# Varying a helical minibinder against archease

Archease is a small protein that assists the RNA ligase RtcB. The site considered here is mostly one of its helices, where a phenylalanine lies among acidic side chains, with strands and loops at the edges.

Target sequence: MWCGGCRMGDRIGGGICRRKKIEGERKKRGMKNEKKRSDDAMKARFRYIEHTSDVGFEAYGDTLEELFANAALATFSFMTNVDEIDEEEEREVHLNAEDLYSLMFDWIDEMLFFFESESIVFKKFHLKIDEENFSLYGRCIGGKFYPEKHSSGIIIKAVTYNMMEIKRENGVWRARVVLDV

Starting binder, 66 residues: MAKSYAELMDIYQNDDSVPDSEGKDELYAFKDEYGNTPRGAEEFKELVDAYVEFRDRLRAARRAAQ

Backbone model:
């Protein structure tokens, strides 16, 4: 379910939740081992990775659409508990990029923009990705984030190309993305 | 120091030389500095709409150049 480093499985992580304004207050947010019982059949959608000053994830999918949806979920999961978010807002997203890496960059950048501009967190995604033309159409469903009601995570400043990797191995897409905090 | 509403609106409507990442940083700086007031929050909503058009224009131009 929510894998913000606190629940579903064993994760490596010094997950540090920081609010960085140059010397801002720091909050430690550990990724906790969660022994999985009967749910091992559920395919992992992402895991947290450790990075010295920023945060990152590795997302997975049987299709590019699944991969991108799980990457967006991982991004939002740093900022709040997505399970708490209502499903009352819907937005369309249209992206055209020059390659798969820039498409992922623009996708995560768009998710961060919705959060910053409208306080929206998405939790369901209906995506169509044209791999040949690197275009994405999406209907994204979620709700407003309310600091007084919902769990607060970290502030993410930007998506980066640092250490970004997108590849398909054994029929499964994998993406690694580092986020600037 | 965040730029004013008028300065940002002018950039978004008229200045294609500003990178879209810089334009977005300025939008966030405006929100942080002015968004806590009713007037600033309303101006922020207008600036968001203008920024989106600015960003989309810049992206289209980049794609056409290549």
């Amino acid at each position: 379910m929510w894998c913000g480093g606190c629940r579903m499985g064993d994760r490596i992580g010094g997950g540090i939740c920081r609010r960085k304004k140059i010397e801002g207050e720091r909050k430690k947010r550990g990724m906790k081992n969660e022994k999985k019982r009967s749910d091992d059949a559920m395919k992992a959608r992402f895991r947290y990775i450790e990075h010295t000053s920023d945060v990152g994830f590795e997302a997975y999918g049987d299709t590019l659409e699944e991969l991108f949806a799980n990457a967006a979920l991982a991004t939002f999961s740093f900022m709040t508990n997505v399970d708490e978010i209502d499903e009352e807002e819907e937005r369309e997203v249209h992206l055209n990029a020059e390659d798969l890496y820039s498409l992922m960059f623009d996708w995560i950048d768009e998710m961060l923009f919705f959060f910053e501009s409208e306080s929206i967190v998405f939790k369901k995604f209906h995506l169509k990705i044209d791999e040949e033309n690197f275009s994405l159409y999406g209907r994204c469903i979620g709700g407003k984030f309310y600091p007084e009601k919902h769990s607060s995570g970290i502030i993410i400043k930007a998506v980066t190309y640092n250490m970004m990797e997108i590849k398909r191995e054994n029929g499964v897409w994998r993406a690694r993305v580092v986020l600037d905090v | 120091m965040a730029k004013s509403y008028a300065e940002l609106m002018d950039i978004y409507q008229n200045d294609d030389s500003v990178p879209d990442s810089e334009g977005k940083d300025e939008l966030y700086a405006f929100k942080d500095e002015y968004g806590n007031t009713p007037r600033g929050a309303e101006e922020f909503k207008e600036l968001v709409d203008a920024y989106v058009e600015f960003r989309d224009r810049l992206r289209a131009a980049r794609r056409a150049a290549q």

The target helix presents Asp106, Asp109 and Glu110, then Phe113, then Glu116 and Ser117. The binder covers it with its second and third helices, placing basic residues opposite the acids and nonpolar ones around the ring. Every target residue mentioned is numbered 95 or higher, so lower numbers always belong to the binder.

All structures are predictions, and the designs are ranked by a computational score, not by experiment. Each variant is made from, and compared with, the best design so far. Close-ups show the old side chain in gray, the new one in orange and target residues in blue.

## Lys24 to histidine and Arg63 to isoleucine

Lys24, in helix 2, forms a salt bridge with the target's Asp109. Arg63, late in helix 3, packs on Asn96 and hydrogen-bonds to the backbone of Ala97. With both replaced, the prediction gave no confident pose, meaning that new contacts cannot be read from it. The variant ranked worse. Histidine is shorter than lysine and mostly neutral, so a lost salt bridge is plausible, although the edits cannot be separated.

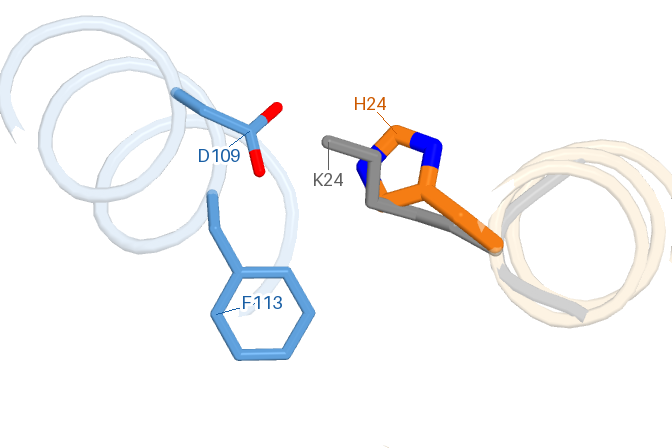
Lys24 to histidine, overlaid on the earlier pose beside target Asp109 and Phe113. Only one of the repeated predictions is pictured each time, with dashes for its possible hydrogen bonds; some don't hold up in repeat predictions, and the text doesn't count them.

## Arg59 to asparagine

From helix 3, Arg59 pairs with two target carboxylates, Asp106 and Asp109. Asparagine left the binder without a confident pose, and the design ranked worse. A short, neutral amide probably cannot replace a charged group broad enough to engage both acids.

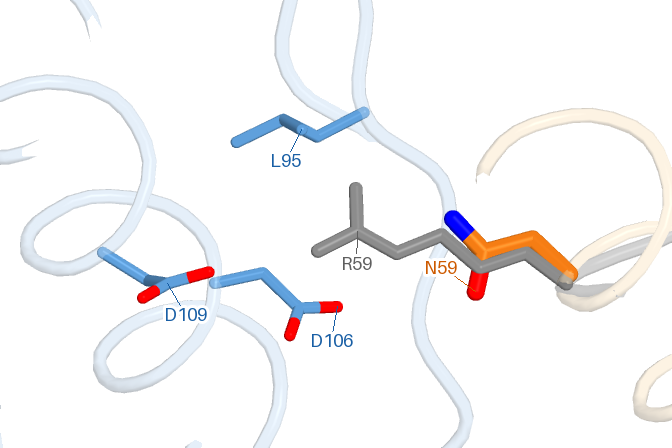
Arg59 to asparagine, overlaid on the earlier pose with target Leu95, Asp106 and Asp109.

## Arg59 to isoleucine

Here the arginine bridging those aspartates becomes a branched hydrocarbon. No reliable placement emerged, and the variant ranked below the start. Isoleucine offers neither charge nor side-chain hydrogen bonds, which would leave the acids poorly partnered.

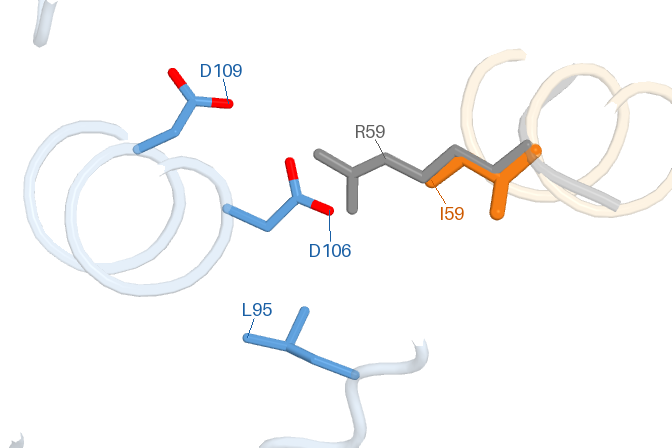
Arg59 to isoleucine, overlaid on the earlier pose with target Leu95, Asp106 and Asp109.

## Arg62 to asparagine

One turn further along helix 3, Arg62 only grazes the target's loop residue Glu98. Asparagine made no steady contact, and the ranking stayed about the same. In this pose there was apparently little to lose.

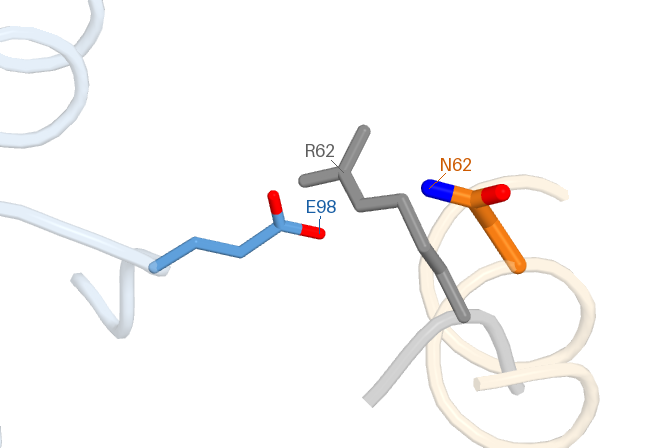
Arg62 to asparagine, with target Glu98.

## Arg59 to serine

This edit puts a small hydroxyl side chain where Arg59 reaches Asp106 and Asp109. The complex was not confidently predicted and ranked worse. Three different neutral replacements now agree, suggesting that the position depends on arginine's charge, its reach or both.

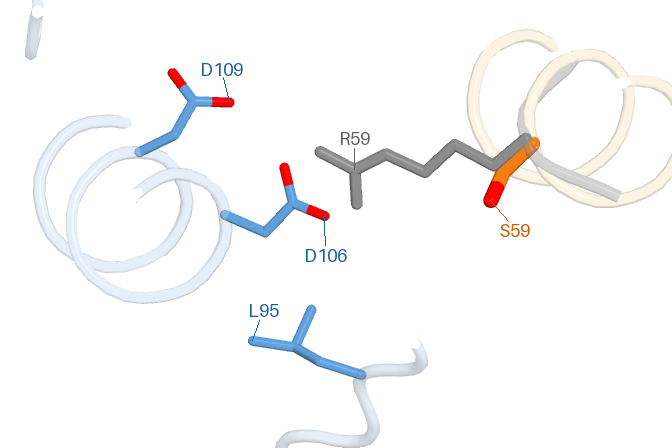
Arg59 to serine, overlaid on the earlier pose with target Leu95, Asp106 and Asp109.

## Lys24 to methionine and Arg63 to glutamate

Methionine removes the charge facing the target's Asp109, while glutamate reverses the charge beside Asn96 and Ala97. The pair produced no confident pose and ranked worse. Losing the lysine's salt bridge could explain this, as could bringing another acid toward an acidic surface.

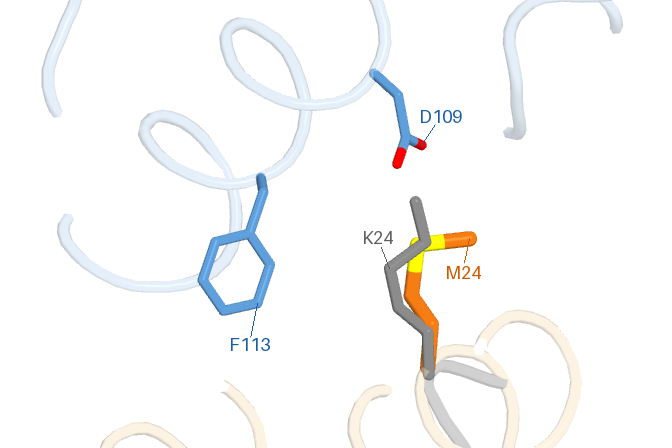
Lys24 to methionine, overlaid on the earlier pose beside target Asp109 and Phe113.

## Arg63 to methionine

Now Arg63, which touches the target's Asn96 and Ala97, changes alone. Methionine found no steady partner and the pose shifted, yet the design ranked about the same. These edge contacts seem dispensable. That casts suspicion on position 24 in the earlier double edits, though they placed different residues at 63.

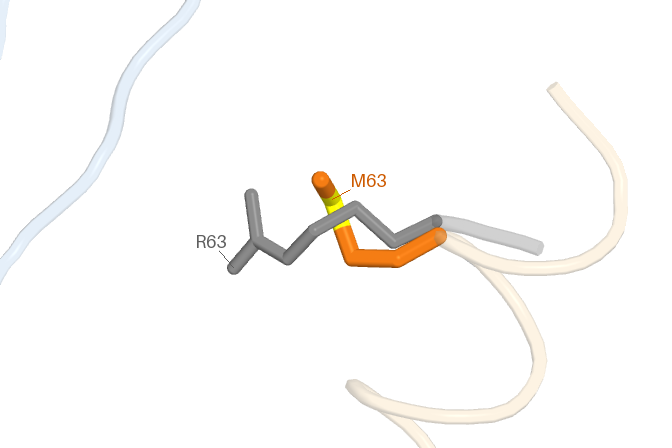
Arg63 to methionine, with the old binder laid onto the new pose and no target residue near enough to draw.

## Arg55 to glutamine

Arg55, in helix 3, makes a salt bridge to the target's Glu110. With glutamine, the binder could not be placed confidently and ranked worse. Glutamine can still donate hydrogen bonds, so polarity alone appears insufficient opposite this acid.

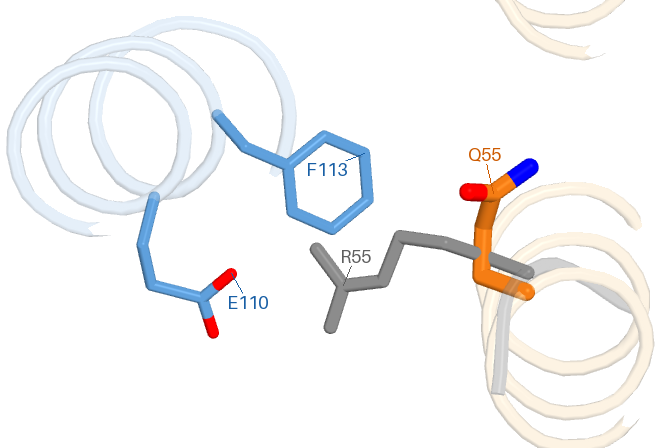
Arg55 to glutamine, overlaid on the earlier pose with target Glu110 and Phe113.

## Tyr28 to phenylalanine and Val48 to glutamate

Tyr28, in helix 2, rests on the target's Phe113 and Glu116, and Val48, in helix 3, on Phe113 and Ser117. Phe28 kept the tyrosine's contacts and added Ser117, while Glu48 packed on Phe113 and hydrogen-bonded to Ser117. In the shifted pose, Arg59 packed on Asp106 and Arg62 formed a salt bridge with it. However, Lys31 lost its bridge to Glu116, Phe44 left Ser117, and the binder's Asp20 approached the like-charged Asp109.

The design ranked about the same, perhaps because gains and losses offset each other.

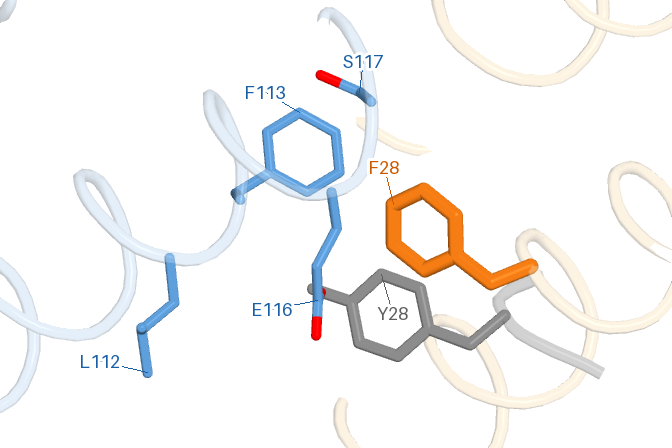
Tyr28 to phenylalanine, with target Leu112, Phe113, Glu116 and Ser117.

## Ser21 to glutamine

Ser21, early in helix 2, has no steady target contact. The longer glutamine just reached the strand residues Lys157 and Ala158, and the pose shifted. Arg59 gained packing on Asp106, and Arg62 on Glu98. Meanwhile Asp20 moved close to Asp109, Lys31 lost its salt bridge with Glu116, and Val48 came off Ser117.

This variant ranked better and became the running best. The glutamine's slight contacts hardly explain that, though the adjusted seating of helix 3 may contribute.

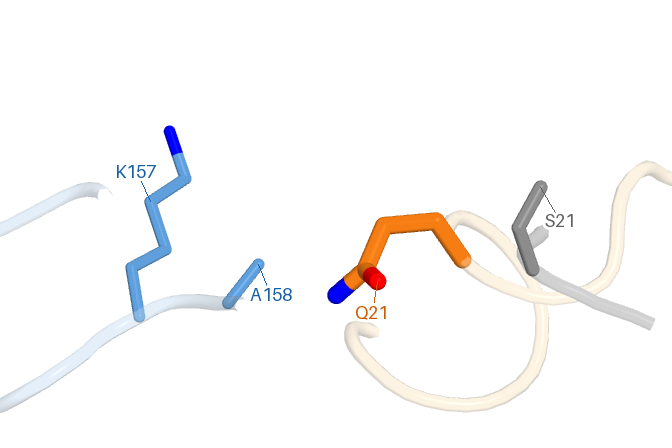
Ser21 to glutamine, with target Lys157 and Ala158.

## Leu27 to arginine and Val48 to threonine

Leu27 and Val48 press on the target's Phe113 from helices 2 and 3, respectively. Their replacements gave no confident pose, and the design ranked far worse. Both edits add polarity to the pocket around the ring. Since position 48 tolerated glutamate in an earlier pair, Arg27 is the likelier cause, but it was not tested alone.

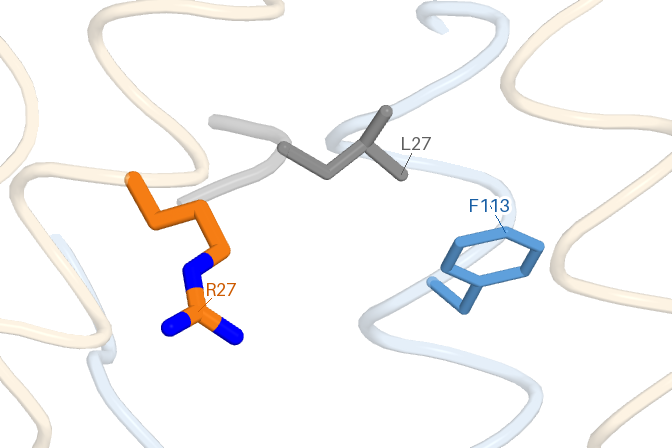
Leu27 to arginine, overlaid on the earlier pose with target Phe113.

## Arg62 to tryptophan

In the current best, Arg62 packs on the target's Glu98 and forms salt bridges with both Glu98 and Asp106. Tryptophan yielded no reliable pose and ranked far worse. Asparagine was tolerated here when the arginine barely touched the target. The position may matter more in the shifted pose, or the bulky indole may simply fit poorly.

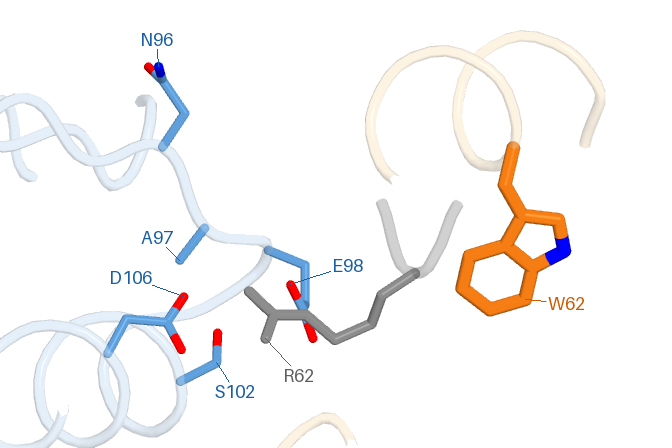
Arg62 to tryptophan, overlaid on the earlier pose with target Asn96, Ala97, Glu98, Ser102 and Asp106.

## Tyr51 to isoleucine and Arg59 to lysine

Tyr51, in helix 3, packs on the target's Phe113, while Arg59 lies against Asp106 and bridges it and Asp109. The double variant had no confident pose and ranked far worse. Lysine keeps the charge but lacks arginine's broad hydrogen-bonding group, and isoleucine lacks tyrosine's aromatic surface. Either loss could be responsible.

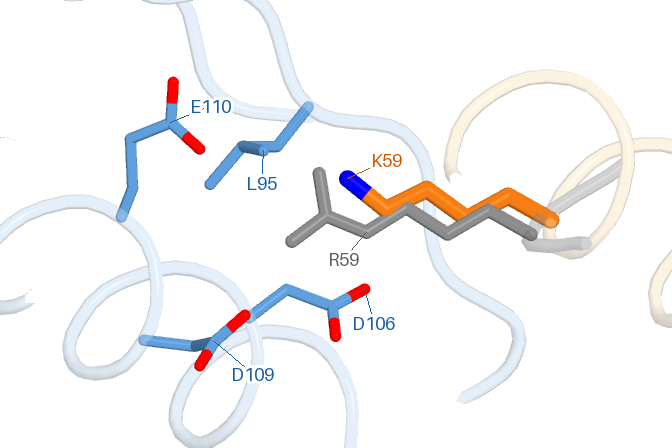
Arg59 to lysine, overlaid on the earlier pose with target Leu95, Asp106, Asp109 and Glu110.

## Lys24 to arginine and Tyr28 to asparagine

Lys24 pairs only with the target's Asp109, and Tyr28 packs on Phe113 and Glu116. Arg24 formed salt bridges with both Asp109 and Glu116, hydrogen-bonded to the Asp109 backbone and packed on Phe113. Asn28 made a hydrogen bond to Glu116. Elsewhere, Val48 regained Ser117 and Arg55 added a bridge to Asp109.

The design ranked far better and took the lead. Arginine seems well suited to spanning the acids on either side of Phe113, and a smaller neighbor at 28 may give it room. The credit belongs to the pair, since neither edit was isolated.

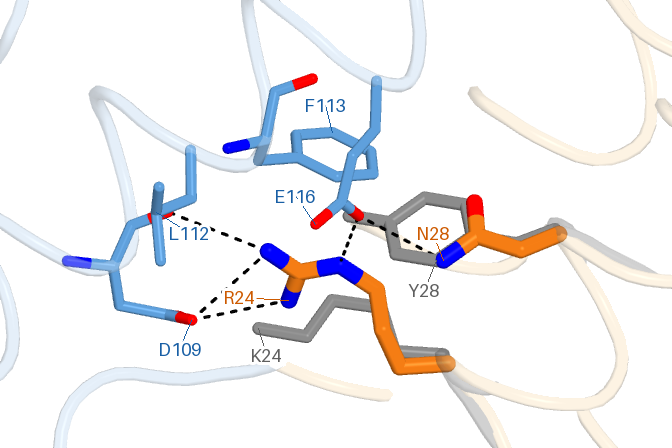
Lys24 to arginine and Tyr28 to asparagine, with target Asp109, Leu112, Phe113 and Glu116.

## Asp20 to glutamine and Asn28 to leucine

Asp20, in helix 2, sits near the target's similarly charged Asp109, and Asn28 hydrogen-bonds to Glu116. Gln20 formed a hydrogen bond with Asp109, while Leu28 only packed on Glu116. Arg24 switched its backbone hydrogen bond from Asp109 to Lys157, Val48 lost Ser117, and Arg55 lost Asp109.

The variant ranked far worse. Setting a hydrocarbon against Glu116 may have unsettled the surrounding polar network, outweighing any relief of charge repulsion.

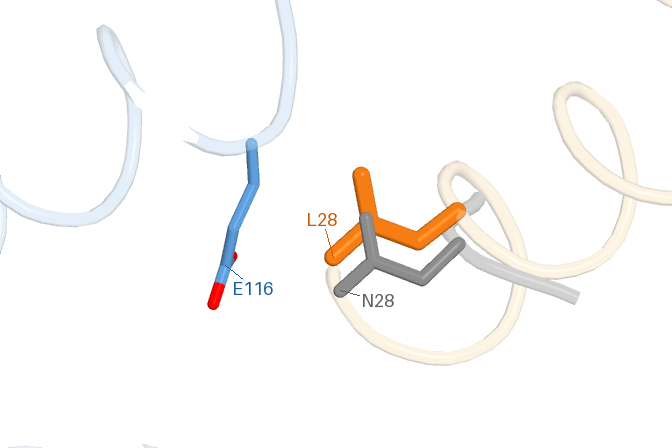
Asn28 to leucine, with target Glu116.

## Asp20 to glutamine and Arg24 to lysine

The acid near the target's Asp109 is replaced again, this time along with the arginine spanning Asp109 and Glu116. Gln20 hydrogen-bonded to Asp109. Lys24 kept both salt bridges and packed on Phe113 and Glu116, but lacked the backbone hydrogen bond. Gln21 gained one to the backbone of Lys157, Asn28 traded its hydrogen bond with Glu116 for packing, and Arg55 lost Asp109.

The ranking was about the same, leaving the best unchanged. Lysine can apparently serve at 24 in this setting, possibly with help from Gln20. The result also points toward Leu28 as the liability in the previous variant.

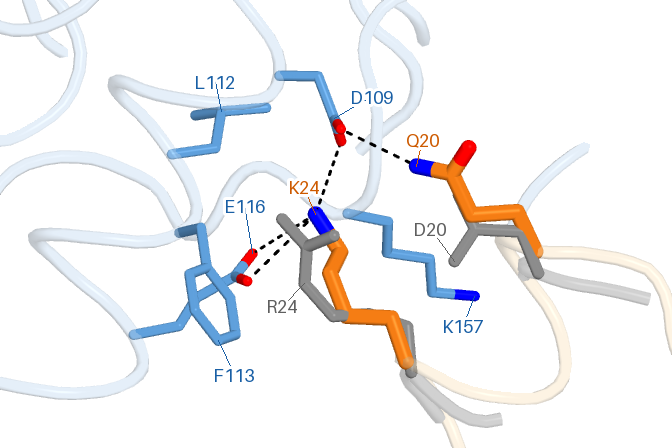
Arg24 to lysine and Asp20 to glutamine, with target Asp109, Leu112, Phe113, Glu116 and Lys157.

## Arg24 to tyrosine and Asn28 to histidine

Arg24 and Asn28 share the target's Glu116, and the arginine also engages Asp109 and Phe113. With rings at both positions, no confident pose was found and the design ranked far worse. Tyrosine cannot form the salt bridges, and the two rings may crowd each other.

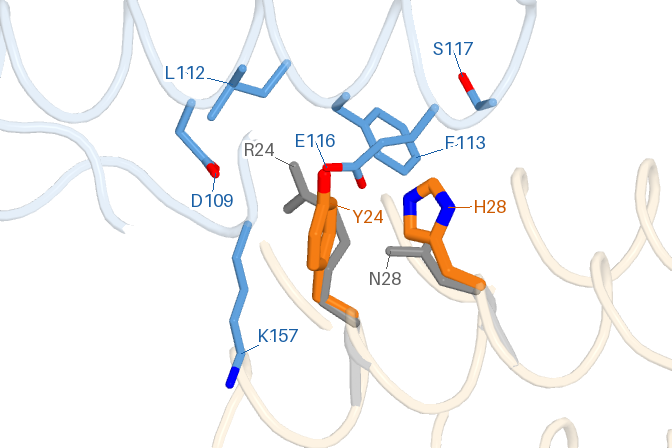
Arg24 to tyrosine and Asn28 to histidine, overlaid on the earlier pose with target Asp109, Leu112, Phe113, Glu116, Ser117 and Lys157.

## The design with Gln21, Arg24 and Asn28

The best design overall combines Ser21 to glutamine, Lys24 to arginine and Tyr28 to asparagine. It ranked far better than the start, and its predicted interface is confident.

Final binder: MAKSYAELMDIYQNDDSVPDQEGRDELNAFKDEYGNTPRGAEEFKELVDAYVEFRDRLRAARRAAQ

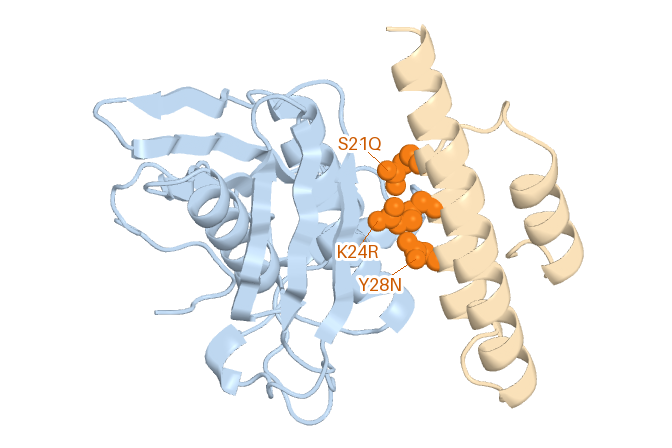
The whole final complex, with the target pale blue, the binder pale orange and side chains that differ from the start as orange spheres.

## What this target wants from a binder

The predictions favor long, positively charged side chains along the target's acidic helix. The binder's Arg59 meets Asp106 and Asp109, Arg55 meets Asp109 and Glu110, and Arg24 spans Asp109 and Glu116. Every variant that removed one of these charges ranked lower. Lysine at 24 held the rank when accompanied by Gln20 and Asn28.

The target's Phe113 is best surrounded by nonpolar and aromatic side chains, here Leu27, Val48, Tyr51 and Val52, with Phe44 and Val48 covering Ser117. At Glu116, the favored arrangement has a small polar residue, Asn28, bonding to the side chain and Lys31 bonding to the backbone. Toward the edges, glutamine is preferred over serine at 21, while Arg63 appears replaceable.

The clearest thing to avoid is a neutral residue at 55 or 59, and tryptophan at 62 is also disfavored. Paired edits argue more tentatively against a neutral residue at 24, leucine at 28, arginine at 27, and isoleucine at 51 combined with lysine at 59.